The target is a mammalian dual specificity protein phosphatase, one of a family that removes phosphate from tyrosine as well as serine and threonine. Its site is built mostly from loops, with exposed hydrophobic side chains among charged ones.

Target sequence: MAGPYGLSVRDLNELLSEGGSYSFPSESCNEVIPRIYVGNATVAQDISRLKHLGITHVLNAAEGKSFMHVNTTAQFYEGTNITYLGIKANDTEEFNLSIFFEKAAEFIDKALTRKDAKVLVHCREGYSRSPTLVIAYLMLRQKMDVRTALSLVRQNREIGPNDGFLTQLCQLNEKLIKEGKL

The starting design is a 70-residue minibinder: SREEIRSVLVQLLYRARQEFRVKGREFDIDRESILRNLGEVLEFFREYLGEYYTEEFEEVFYEMFAEEFN

Co-folded model of the target and the binder:
């Protein structure tokens, strides 16, 4: 539910469908912000490609063994000098991804203290879970409102977080406004 | 396990909503909408899961449908 100063899930879906329709990504990953990439399971498991891109940090927003998850762990990246964080998230409207927003944002922020660091944030498709965490990072650490953050990521990769995640981003936006941080 | 299959199927129903949105259509996760679109939903499951699509997935889906979507 949006008040006179808030954004609604409908507003965010309008931003996601600008250009007439929703789209699925055609690339396995995209640099959506300088040094931050959003991608799918394929690129996350392609060590040679990650090294070529200069990826130093991987945040797996879909850690787990089910078909809807990506069963990498820190062990998968042993010996590669890639720093890993796994978050076990389901892509459903009922899943509370917001409890991980600060943890994800801290991981990304700490990574980027090195000028040469590049972070891949991925899930199975790079469409819902991982873009939500990047948007939350932009809100929490770059002080962007949800409209600006979502638009910036969408300009660089086709994304479509589920409506529950969009609700949680709207709630974060309201919280940050009330706290005077936006 | 059948519980894991249910979890996958629920996530695929939400993913199907995005498939419909790409086509300019709305898809609610409820009995009426699923019945109206059952062929497309099942085809999406088959395409998405590929070789992981088994008779057990269909059995669990119908159980879920009978129990949760009435």
């Amino acid at each position: 539910m949006a008040g006179p100063y808030g954004l609604s899930v409908r507003d965010l879906n309008e931003l996601l469908s600008e250009g007439g329709s929703y789209s699925f990504p055609s690339e396995s990953c995209n640099e959506v912000i300088p040094r931050i990439y959003v991608g799918n399971a394929t690129v996350a498991q392609d060590i040679s490609r990650l090294k070529h891109l200069g990826i130093t940090h991987v945040l797996n927003a879909a850690e787990g063994k089910s078909f809807m998850h990506v069963n990498t762990t820190a062990q998968f990246y042993e010996g590669t000098n890639i720093t890993y964080l796994g978050i076990k998230a389901n892509d459903t409207e009922e899943f509370n991804l917001s409890i991980f927003f600060e943890k994800a944002a801290e991981f990304i922020d700490k990574a980027l203290t090195r000028k040469d660091a590049k972070v891949l944030v991925h899930c199975r498709e790079g469409y819902s879970r991982s873009p939500t965490l990047v948007i939350a990072y932009l809100m929490l650490r770059q002080k962007m409102d949800v409209r600006t953050a979502l638009s910036l990521v969408r300009q660089n990769r086709e994304i479509g977080p589920n409506d529950g995640f969009l609700t949680q981003l709207c709630q974060l936006n309201e919280k940050l406004i009330k706290e005077g941080k936006l | 396990s059948r519980e894991e299959i249910r979890s996958v199927l629920v996530q695929l129903l939400y993913r199907a909503r995005q498939e419909f949105r790409v086509k300019g259509r709305e898809f609610d996760i409820d009995r009426e909408s699923i019945l109206r679109n059952l062929g497309e939903v099942l085809e999406f499951f088959r395409e998405y899961l590929g070789e992981y699509y088994t008779e057990e997935f269909e059995e669990v889906f119908y159980e879920m449908f009978a129990e949760e979507f009435n």

The binder's first helix runs from target M68 and T92 to target Y22 and F24, while its second lies against target F67 and M68. All structures here, and all judgments of whether a replacement strengthens, weakens or preserves binding, are computed rather than measured.

We begin with Y48W, whose predicted affinity is seemingly about the same as that of the current lead, the starting design. The tyrosine, on the second helix, rests against target F67, M68 and E125 and hydrogen-bonds to E125. Tryptophan makes no persistent contact, and the binder sits differently. The contacts don't explain why this costs so little, and the lead stays unchanged.

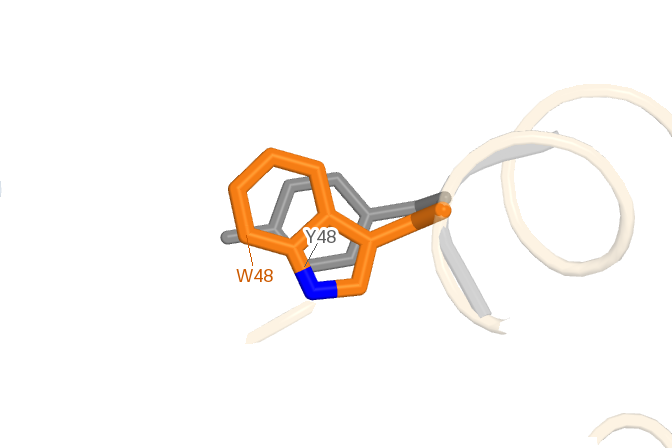
Y48W, with the old binder superposed on the new pose, the old side chain gray and the new orange; target residues, blue in other close-ups, are too distant to appear. These views use one predicted model apiece and draw its polar contacts as dashes; only those that persist from model to model count as bonds in the text.

R21K may render the binder less potent than the current lead in predicted binding. On the first helix, arginine lies against target Y22 and forms a salt bridge with target D163, and lysine does both too. The contacts therefore offer no explanation, though the flat guanidinium group may suit a ring and a carboxylate better than an amine does.

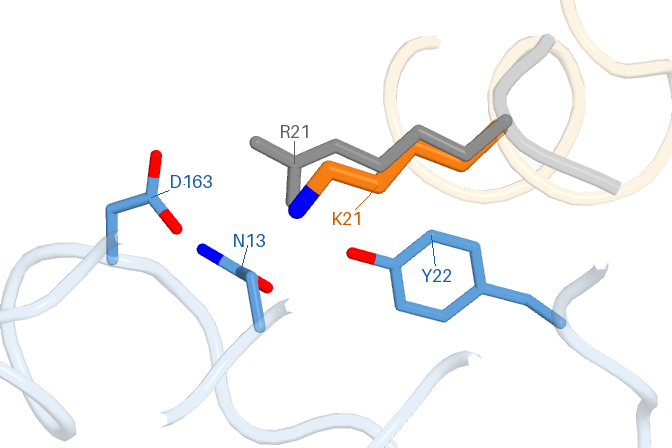
R21K with target N13, Y22 and D163.

Applied to the current lead, R15W is predicted to disfavor binding. This first-helix arginine touches target F24 and pairs with target E125. Tryptophan touches both and adds target Y127, without the salt bridge. Meanwhile binder E19 comes off target F24 and binder Y48 stops packing against target E125, which suggests that the bulky ring disturbs its neighbors.

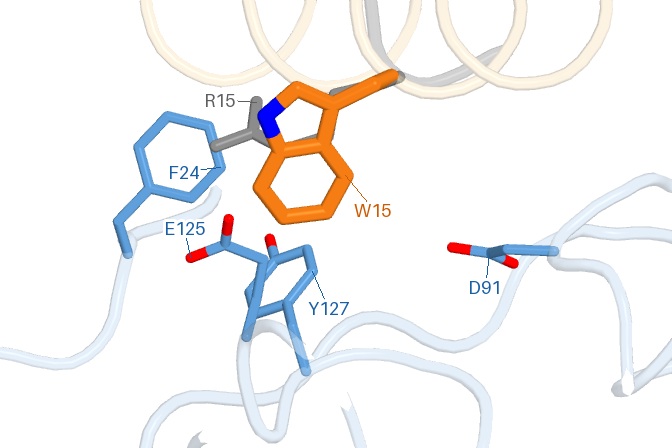
R15W with target F24, D91, E125 and Y127.

The modelled complex bearing R21H is likely looser than with the current lead. Where arginine engages target Y22 and D163, histidine only grazes target E93, and the binder shifts. Histidine is probably too short, and too seldom charged, to stand in.

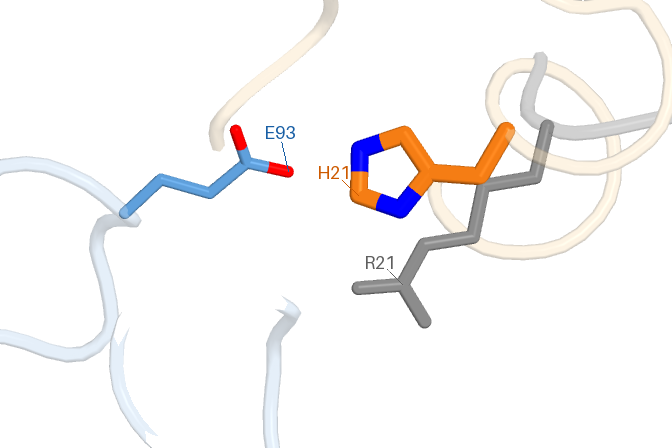
R21H with target E93, the old binder superposed on the new pose.

The Y14Q variant's computed affinity appears far lower than the current lead's. The first-helix tyrosine lies across target T92 and E93 and hydrogen-bonds to target E94. With glutamine the binder cannot be placed reliably, so there are no new contacts to read. Presumably this loop needs the ring's breadth and reach, which an amide cannot supply.

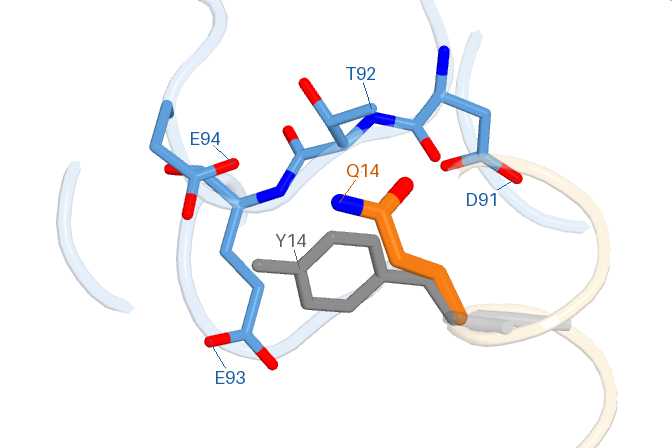
Y14Q superposed on the earlier pose, with target D91, T92, E93 and E94.

R21M may make the binder less potent than the current lead, going by the prediction. Methionine keeps the contact with target Y22 but gives up the salt bridge to target D163, and the pose changes. Taken with lysine and histidine, this suggests that the position needs arginine's shape and charge together.

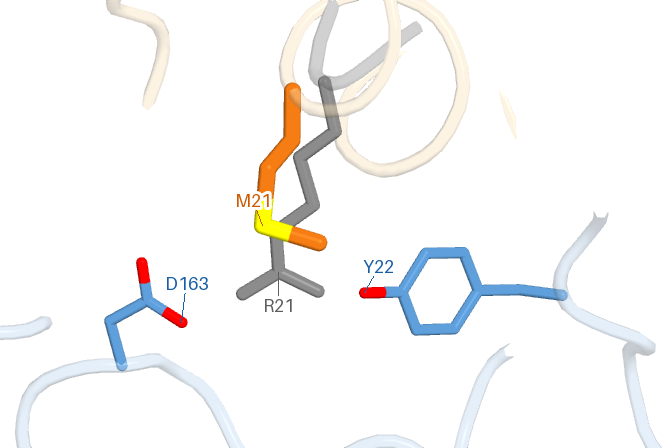
R21M with target Y22 and D163, the old binder superposed on the new pose.

Applied to the current lead, E19Y favors predicted binding and is carried forward. The first-helix glutamate sits against target F24, which the tyrosine merely brushes. Elsewhere, binder V8 reaches target F67, and binder R15 trades its packing against target F24 and E125 for a salt bridge with target D91, close to the like charge of target R129. Binder Q18 loses its hydrogen bond to target Y127. These mixed changes give no clear cause, though shedding a negative charge may help at a site rich in acids.

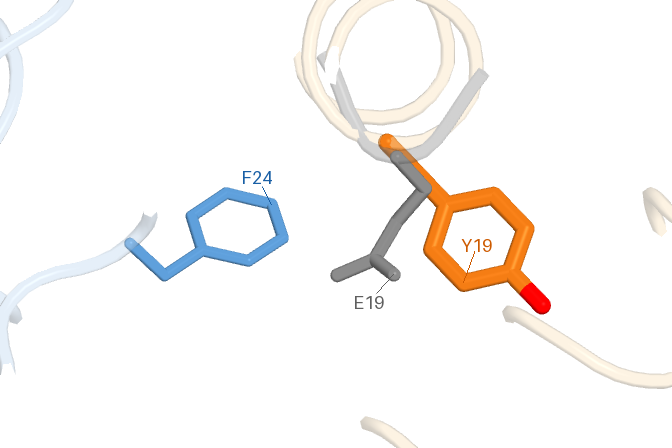
E19Y with target F24.

With V22R, the modelled complex is likely far looser than with the current lead, now the E19Y variant. Valine, late in the first helix, nestles against target Y22, S23 and F24. Arginine reaches instead to target L16 and hydrogen-bonds to target Y127 and the backbone of target I159. Binder Q18 gains a hydrogen bond to the target's P161 backbone and binder F44 meets target F24, but binder Y14 and R21 lose their packing against target E94 and Y22, respectively. The new contacts apparently cannot repay the loss of a compact hydrophobic fit.

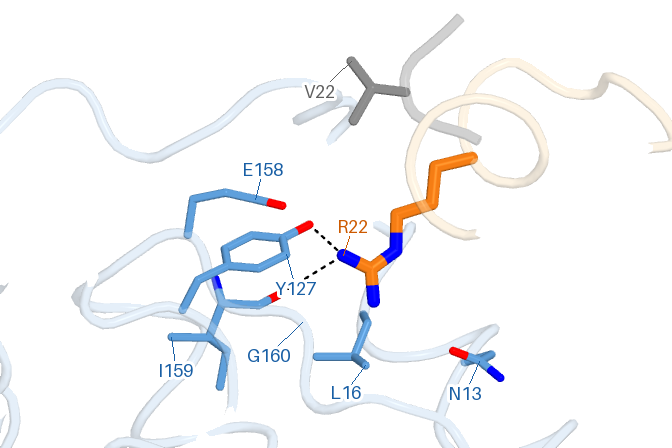
V22R with target L16, Y127, I159 and neighbors, the old binder superposed on the new pose.

Seemingly, the Q11T variant's predicted affinity is far below the current lead's. This first-helix glutamine fits among target M68, N90 and T92 and hydrogen-bonds to the backbone of target D91. Threonine leaves the binder's placement uncertain. A short, branched side chain probably cannot reach that backbone.

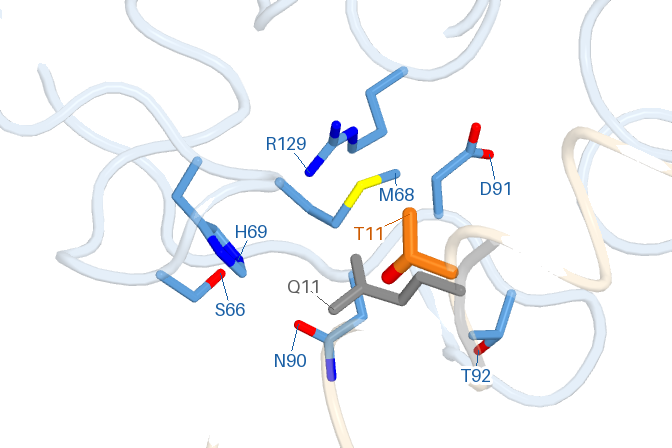
Q11T superposed on the earlier pose, with target M68, N90, D91, T92 and neighbors.

L49M may render the binder more potent than the current lead in computed binding, and it is kept alongside E19Y. From the second helix, both side chains lean on target F67. Binder Y19 now settles against target F24, while binder Y14 loses its packing against target E94. Flexible methionine may adapt better to the ring and let the helices reseat.

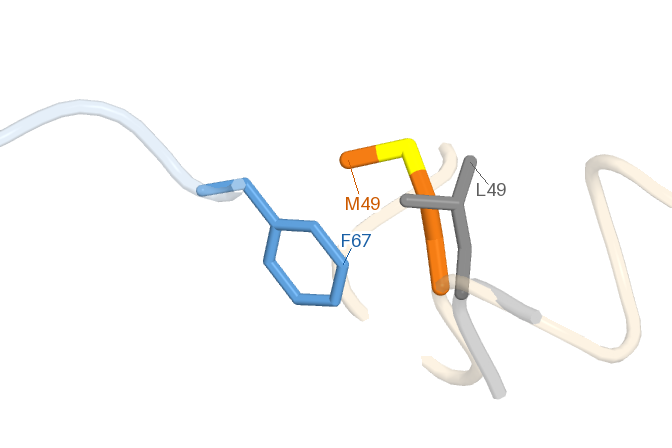
L49M with target F67.

Applied to the current lead, E19Y+L49M, R15A is predicted to be roughly binding-neutral and is not adopted. In this lead, arginine again touches target F24 and pairs with target E125. Alanine holds no lasting contact, and binder Q18 and Y48 lose their packing against target F24 and E125, respectively. The salt bridge thus seems to add little overall, so tryptophan's penalty here more plausibly comes from bulk.

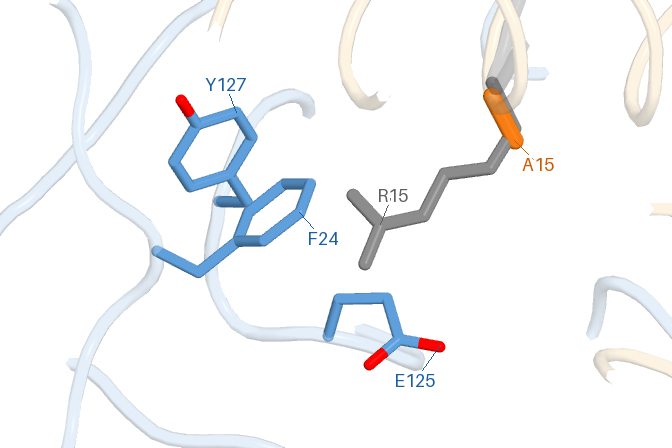
R15A with target F24, E125 and Y127.

The computed complex bearing Q18N is likely looser than with the current lead. Both amides reach from the first helix to target F24 and Y127, but only glutamine hydrogen-bonds to the backbone of target G160. Binder Y19 also leaves target F24, while binder R15 picks up target M68. Being one methylene shorter probably puts that backbone beyond asparagine's reach.

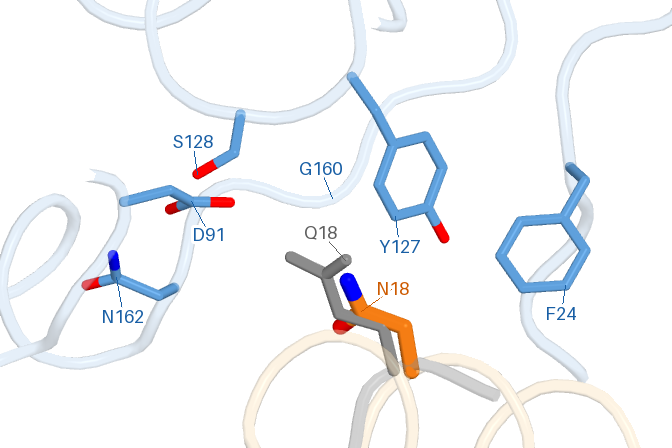
Q18N with target F24, Y127, G160 and neighbors.

The Q11D variant's modelled affinity seems far lower than the current lead's. Aspartate retains target M68 but loses target N90 and the hydrogen bond to the target's D91 backbone. Like threonine it is shorter than glutamine, which points again to reach, and its charge may be unwelcome beside this acidic loop.

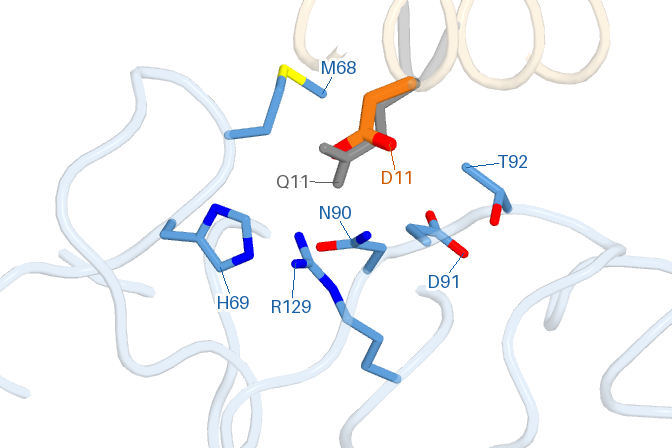
Q11D with target M68, N90, D91 and neighbors.

F27L may give the binder greater predicted potency than the current lead, and it is carried forward. The position lies in a binder loop, where neither phenylalanine nor leucine keeps any contact with the target. The interface doesn't explain the gain; an effect on how the binder's own helices sit is possible.

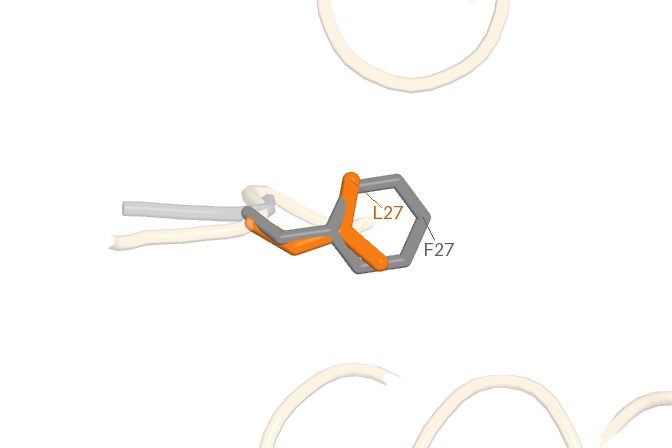
F27L, with no target residue near enough to draw.

Applied to the current lead, which now includes F27L, V22I is expected to disfavor binding. Isoleucine touches target Y22, S23 and F24 just as valine does, but binder Q18 loses contact with target F24. Together with the arginine trial, this suggests a snug spot with little room for even one extra carbon.

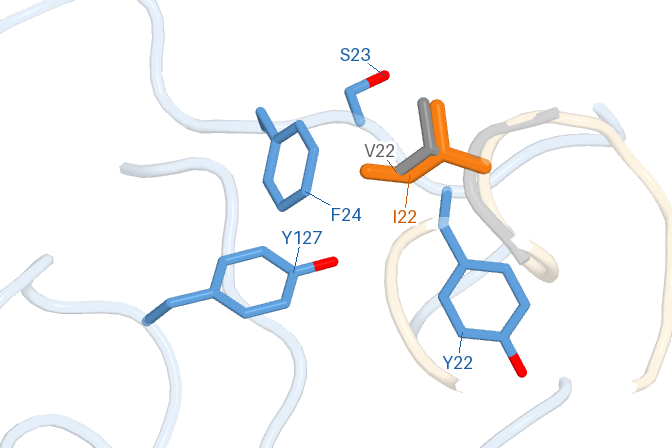
V22I with target Y22, S23, F24 and Y127.

The best design overall is E19Y+F27L+L49M, which has a confidently modelled interface and is predicted to bind far better than the start.

Its sequence is: SREEIRSVLVQLLYRARQYFRVKGRELDIDRESILRNLGEVLEFFREYMGEYYTEEFEEVFYEMFAEEFN

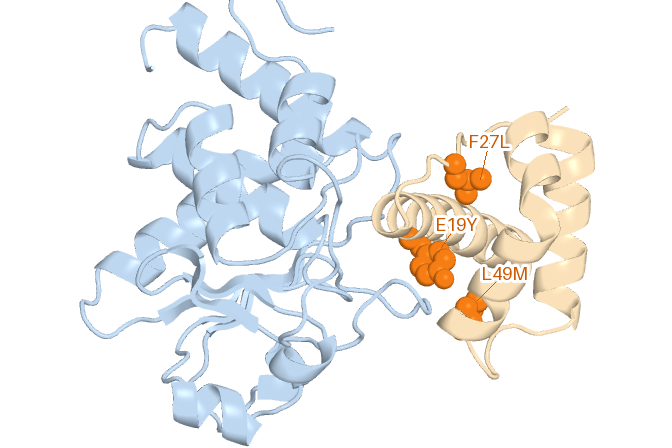
The final complex, with the target pale blue, the binder pale orange and the side chains of E19Y+F27L+L49M as orange spheres.

Against this target, the predictions favor a first helix whose side chains have closely matched lengths and shapes. Binder Q11 and Q18 supply amides long enough to reach the target backbone at D91 and G160, and binder Y14 lays a ring over target T92 and E93 with its hydroxyl at target E94. Binder R21 spans target Y22 and D163, while compact binder V22 fits against target Y22, S23 and F24. Binder R17 pairs with target E93 and D163, though no trial tests it.

Around that core, the predictions prefer tyrosine to glutamate at binder position 19, beside target F24, methionine to leucine at 49, against target F67, and leucine to phenylalanine at 27 in the binder's loop. Binder R15 and Y48 look more forgiving, tolerating alanine and tryptophan respectively. The changes to avoid in the binder are shortening the side chain at 11 or 18, removing the ring at 14, replacing the arginine at 21, and adding bulk at 15 or 22.